Q: The surface this minibinder covers, on a thioesterase from Leptospira, is an exposed strand and the helices beside it.

The target is: MTEKFDVLSIPFNVHIQLSRPKQGEDALLVMEDKPIYKNHVGSGHAAALFALAEGSGGEYLLSRVASLPFEIIPVVRKSEVKYKKPAQGRVVSKGVIDEEEWSTFMAQLEKKGRAGLTVGVELFDETQSNVASFSFDWFIAKK

The starting binder is: MSKKDKKVEAEITAYYNPKKKVFVMALFLSSGKSTHYNKVEVPAKNPKDYEKHLPDILSVFKIAIDEFIASQ

Predicted starting complex, target first:
Amino acid sequence: MTEKFDVLSIPFNVHIQLSRPKQGEDALLVMEDKPIYKNHVGSGHAAALFALAEGSGGEYLLSRVASLPFEIIPVVRKSEVKYKKPAQGRVVSKGVIDEEEWSTFMAQLEKKGRAGLTVGVELFDETQSNVASFSFDWFIAKK
Amino acid sequence: MSKKDKKVEAEITAYYNPKKKVFVMALFLSSGKSTHYNKVEVPAKNPKDYEKHLPDILSVFKIAIDEFIASQ
């Protein structure tokens, strides 16, 4: 059960061995250049990239809410992905949250005990090309 | 449908956008009041290019379905 959205403990994600970035690296999570991530033409598998992005979005959201004085229940209700280019080699992820949307989300969470937030994740391959863009609509409620 | 026997439904839609040169598939999941929507776009020069992307897109949908079922 993924009720707590612990992406790194999900057996599939443990099996594919997503990595944390090195200290100082501007990335949320990393998919290293390994044969297990490649499709039949040598580029990154769509499912592996999706798992990287979903885990990255969760890490980003959890890091942003880490200082909250209460526990939360996060749920992804909607995801959209645009696969733009074949991914080559090592892939890194970067999170995107609009700061005005963040402020509105925090106010609603405090006022109503629940709120929605869109978390964006952009994937970059070793050529520094933006190979895929993700949008995750999270719903957050106080426990 | 009774509260004991939650029905999990999945709907898939697909279309080709000739202006953007993309093939789009979307998955809509529901079980009672719970829903999940997953939309995937891939580059496609023509409508038939979806055939080579279909296994990849279905692999993404499989993940979404498994997670949705586990959360019910």

How do the two meet?

A: The binder's third strand pairs with the target's Arg77 to Tyr83, while its helix lies against the target's Phe12, Ala46 and Phe50. All structures and outcomes here are computed, and none is measured. Each design is made from, and compared with, the best so far, called the reference.

Q: What about tyrosine in place of the binder's His36, which touches the target's Val76, Arg77 and Lys78 and hydrogen-bonds to the backbone of the first two?

A: It is predicted to be helpful, and becomes the reference. Tyrosine keeps those neighbours and trades the backbone bonds for one to the target's Ser79. Its larger ring may cover this stretch better.

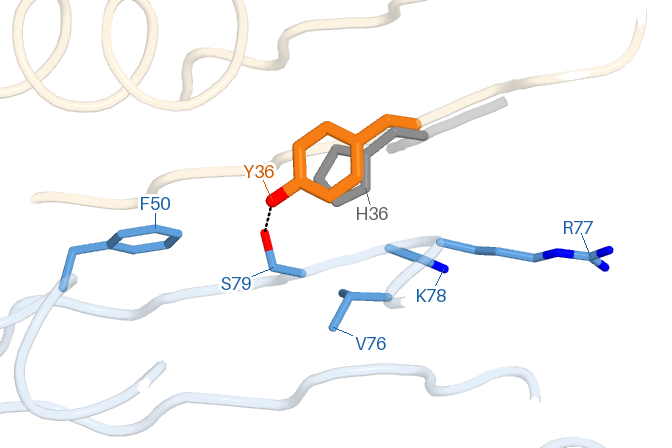
Tyrosine in place of His36 near the target's Val76 to Ser79, with the old side chain gray, the new orange and target residues blue. Only one of the repeated predictions is pictured each time, with dashes for its possible hydrogen bonds; the text counts only contacts that most of the models share.

Q: Suppose leucine, tyrosine and methionine replace the binder's Tyr37, Lys39 and Val40, respectively? The first two pair with the target's strand, touching Lys78 and Glu80; the valine meets its Val81 and Tyr83.

A: The combination is predicted to be harmful. Backbone pairing survives, but the binder's Met40 and Val42 both miss the target's Tyr83, and its Asn38 loses a hydrogen bond to the target's Ser79. Poorer cover of Tyr83 may matter, though no single mutation can be blamed.

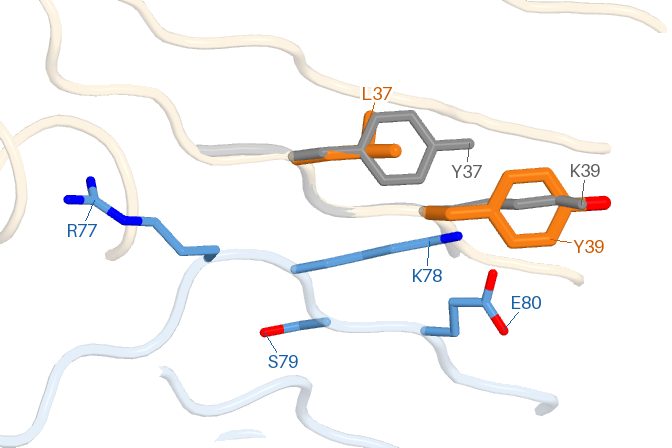
Leucine and tyrosine in place of Tyr37 and Lys39, beside the target's Arg77 to Glu80.

Q: And serine alone in place of the binder's Tyr37, which leans on the target's Lys78?

A: That is predicted to be harmless, with no real gain, so the reference stands. The Lys78 contact goes while backbone bonds to the target's Arg77 and Ser79 remain, suggesting the ring is dispensable.

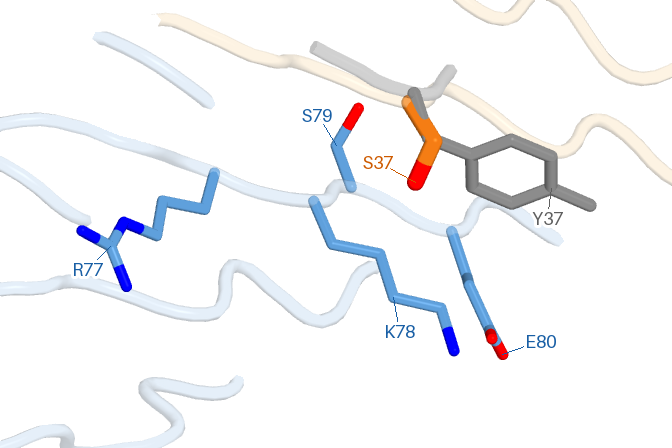
Serine in place of Tyr37, beside the target's Arg77 to Glu80.

Q: The binder's Glu41 pairs with the target's strand and touches Lys82, its Ile63 meets the target's Phe12 and Ala47, and its Glu67 sits near the target's like-charged Glu54. What if they become asparagine, threonine and methionine?

A: Together they are predicted to be harmful. Asparagine adds hydrogen bonds to the target's Glu80 and Val81, and methionine finds its Val7, Ile10 and Phe50. However, threonine leaves Phe12 for Phe50, and the binder's Pro43 loses the target's Tyr83 and Lys84. Those losses may outweigh the gains.

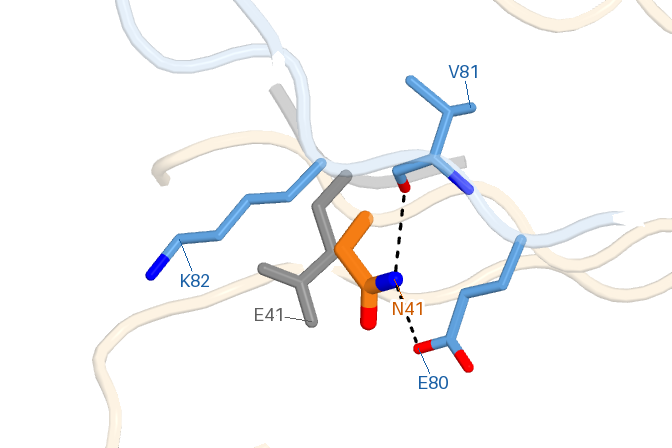
Asparagine in place of Glu41, beside the target's Glu80, Val81 and Lys82.

Q: How about aspartate in place of the binder's Tyr36, which covers the target's Val76 to Lys78, with isoleucine in place of its Val42, which touches the target's Tyr83?

A: This is predicted to be very harmful, and the binder has no reliable placement. A short, charged side chain probably cannot cover what the ring does, but isoleucine could also contribute.

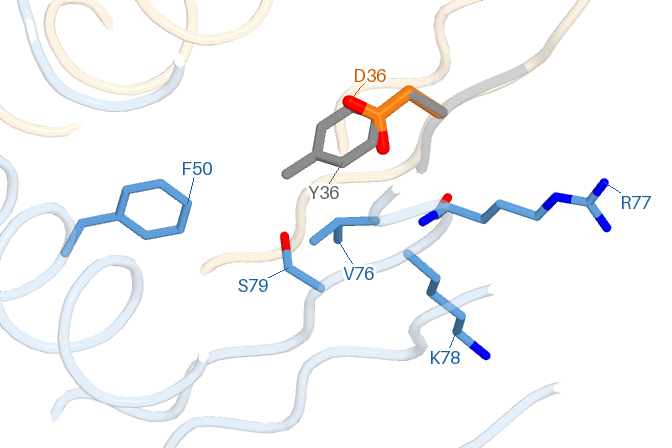
Aspartate in place of Tyr36, laid onto the earlier design's pose near the target's Phe50 and Val76 to Ser79.

Q: The binder's Asp56 rests against the target's Ala46. What does methionine do there?

A: The swap is predicted to be harmless, and is not kept. Methionine retains Ala46 and reaches the target's Tyr83, while the binder's Ser59 hydrogen-bonds to the target's Ser43. These extra contacts bring no evident benefit.

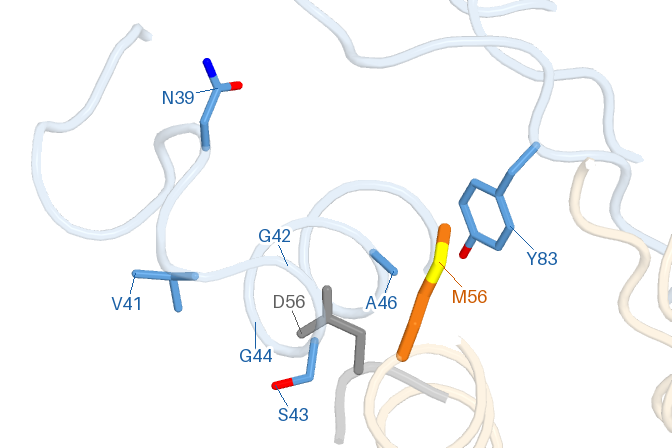
Methionine in place of Asp56, near the target's Asn39, Ala46 and Tyr83.

Q: And tyrosine in place of the binder's Val60, which sits against the target's Ala46 and Phe50?

A: On its own, this mutation is predicted to be severely harmful. No dependable complex emerges, probably because the ring is too bulky for the space between the helices.

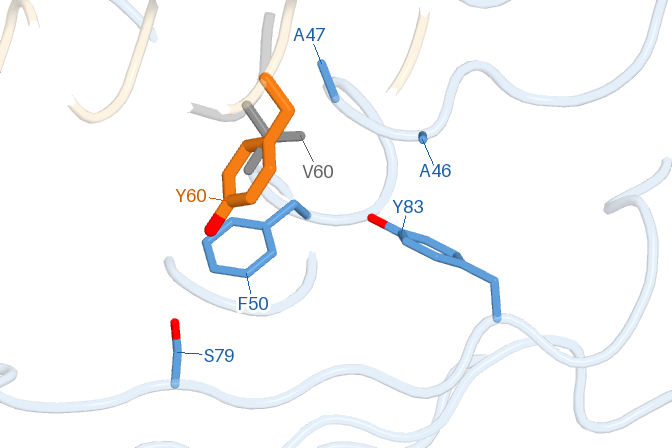
Tyrosine in place of Val60, near the target's Ala46, Ala47 and Phe50.

Q: Take asparagine, threonine and aspartate in place of the binder's Val40, Ile63 and Glu67. The originals lie, respectively, by the target's Val81 and Tyr83, its Phe12 and Ala47, and its Glu54.

A: The set is predicted to be harmful. Asparagine keeps valine's neighbours, but the other two make no lasting contact. Putting polar groups beside nonpolar surface and again losing Phe12 are plausible costs that this design cannot separate.

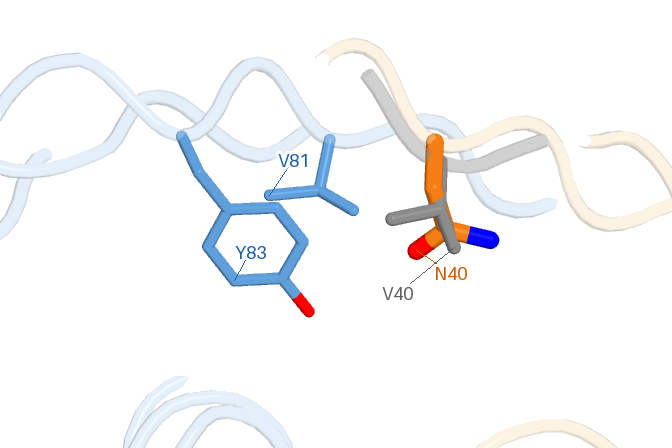
Asparagine in place of Val40, beside the target's Val81 and Tyr83.

Q: What about serine, leucine and lysine in place of the binder's Tyr37, Ile63 and Ala64? Tyrosine touches the target's Lys78, isoleucine its Phe12 and Ala47, and alanine nothing consistently.

A: These are predicted to be helpful, and all enter the reference. Leucine holds Phe12, while lysine lies along the target's Phe50 and forms a salt bridge with its Glu54. Since serine alone changes little, the gain probably comes from the helix, where lysine offers both a nonpolar stem and a complementary charge.

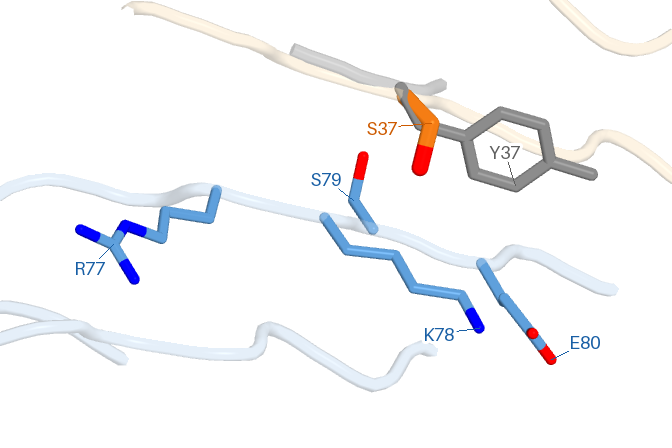
Serine in place of Tyr37, beside the target's Arg77 to Glu80.

Q: Suppose tyrosine replaces that Lys64, and lysine replaces the binder's Val40, next to the target's Val81 and Tyr83?

A: The pair is predicted to be very harmful, leaving the binder's position uncertain. Tyrosine cannot make the salt bridge, and lysine brings charge to a nonpolar patch; either could be responsible.

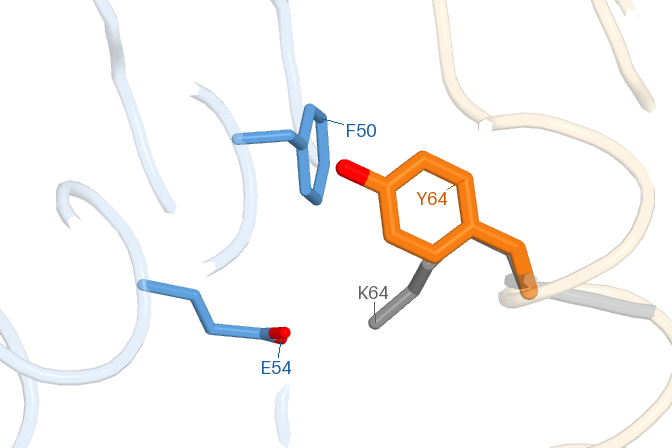
Tyrosine in place of Lys64, laid onto the earlier design's pose near the target's Phe50 and Glu54.

Q: The binder's Ser37 makes backbone bonds with the target's Arg77 and Ser79. What happens with proline?

A: Proline is predicted to be harmless, though the reference keeps serine. Lacking an amide hydrogen, it loses the Arg77 bond, but keeps Ser79 and touches the target's Lys78. The binder's Tyr36 also loses contacts, including its hydrogen bond, so this end of the pairing seems to tolerate some rearrangement.

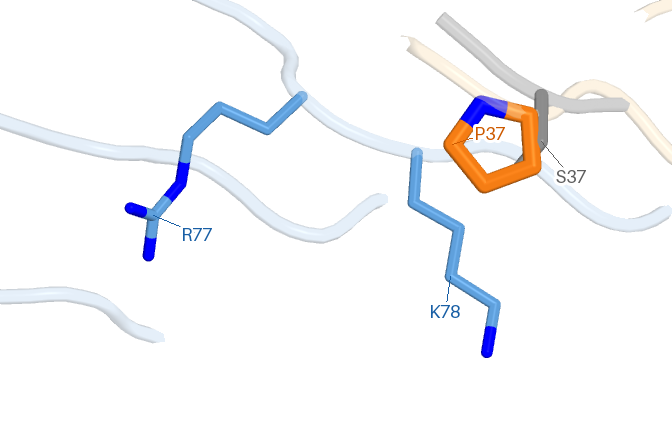
Proline in place of Ser37, beside the target's Arg77 and Lys78.

Q: The binder's Asn38 touches the target's Phe50 and hydrogen-bonds to its Ser79, while the binder's Ser59 only grazes the target's His45 and Ala47. What about leucine and aspartate, respectively?

A: This design is predicted to be very helpful and becomes the reference. Leucine nestles against Phe50 and Ser79, and aspartate hydrogen-bonds to His45. A nonpolar side chain likely suits the phenyl ring, and a carboxylate the histidine, but their separate shares are unknown.

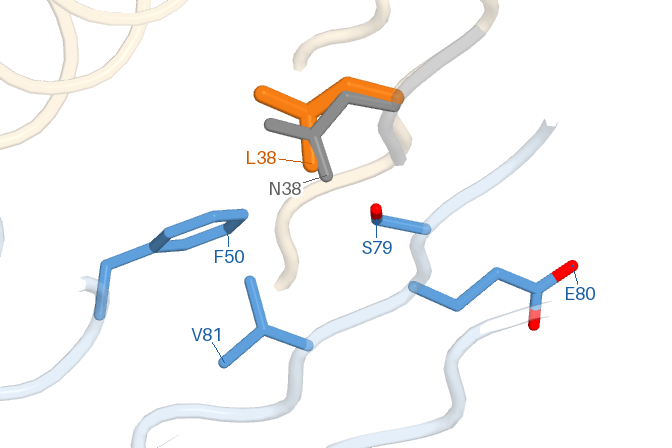
Leucine in place of Asn38, near the target's Phe50 and Ser79 to Val81.

Q: And aspartate in place of the binder's Asn17, which has no regular partner on the target?

A: It is predicted to be harmless, and is not adopted. Aspartate makes no contact either, although the binder's Lys20 no longer sits near the target's Lys82.

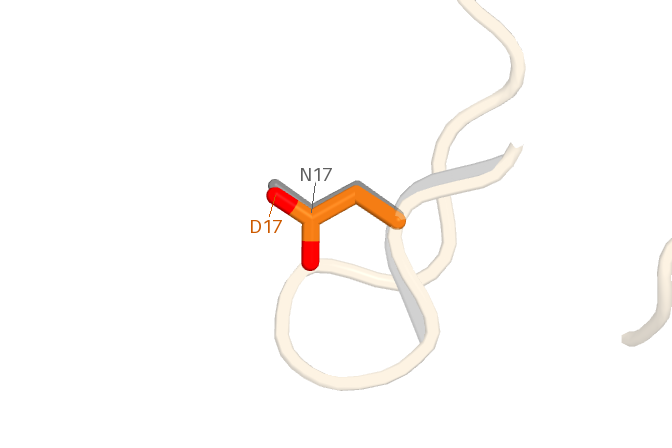
Aspartate in place of Asn17, with no target residue close enough to draw.

Q: In the reference, that Lys20 is near the target's like-charged Lys82. What does aspartate do in its place?

A: Reversing the charge is predicted to be harmless, and the reference stays. No salt bridge forms, and the repulsion removed was probably weak.

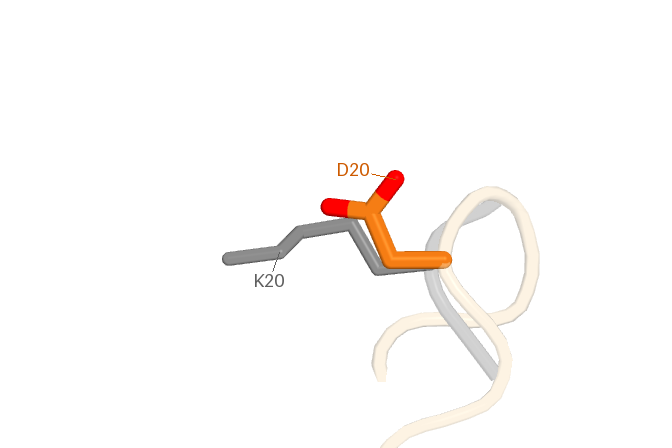
Aspartate in place of Lys20, with no target residue close enough to draw.

Q: What about glycine in place of the binder's Tyr50, a helix residue clear of the target?

A: This too is predicted to be harmless, and is left out. Glycine stays clear, and the binder's Lys39 loses touch with the target's Glu80 at no apparent cost.

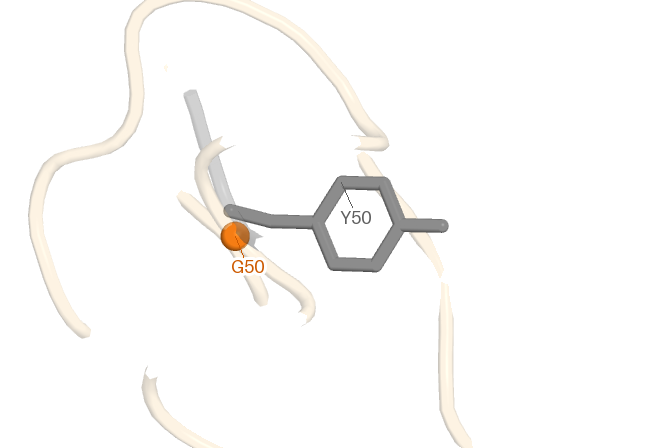
Glycine in place of Tyr50, with no target residue close enough to draw.

Q: And alanine in place of the binder's Ser30, also without a stable target contact?

A: The mutation is predicted to be harmless, presumably because alanine also stays off the interface. The reference is unchanged.

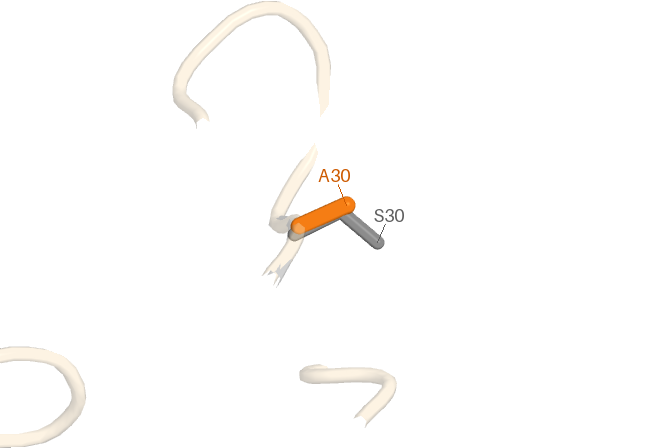
Alanine in place of Ser30, with no target residue close enough to draw.

Q: Which design is best overall?

A: The one with Tyr36, Ser37, Leu38, Asp59, Leu63 and Lys64, which is predicted to be far better than the start, with a confidently modelled interface.

Its sequence is: MSKKDKKVEAEITAYYNPKKKVFVMALFLSSGKSTYSLKVEVPAKNPKDYEKHLPDILDVFKLKIDEFIASQ

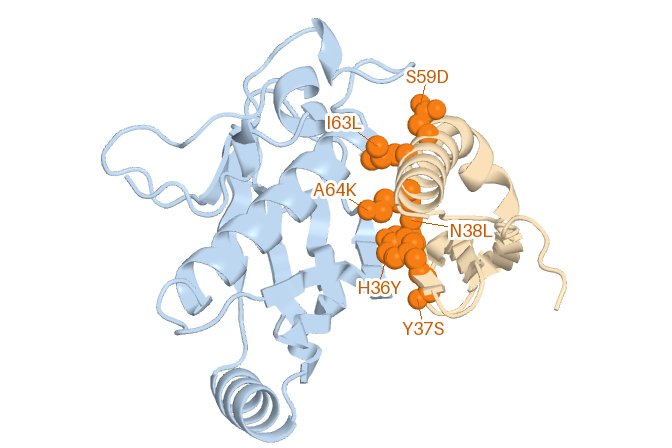
The whole final complex, with the target pale blue, the binder pale orange and side chains that differ from the start as orange spheres.

Q: What does this target want from a binder?

A: The predictions favor a strand paired with the target's Arg77 to Tyr83, carrying an aromatic ring at binder position 36, leucine at 38 against the target's Phe50, and valine at 40 by its Val81 and Tyr83. Binder position 37 needs little side chain.

On the binder's helix, they favor compact valine at 60, leucine or isoleucine at 63 for the target's Phe12, aspartate at 59 for its His45, and lysine at 64 for its Phe50 and Glu54. Support for positions 38, 40, 59, 63 and 64 comes from combined mutations.

They argue against a bulky ring at binder position 60 and, less certainly, against aspartate at 36, long or polar residues at 40, threonine at 63 and tyrosine at 64. The mutations away from the interface offer no predicted gain.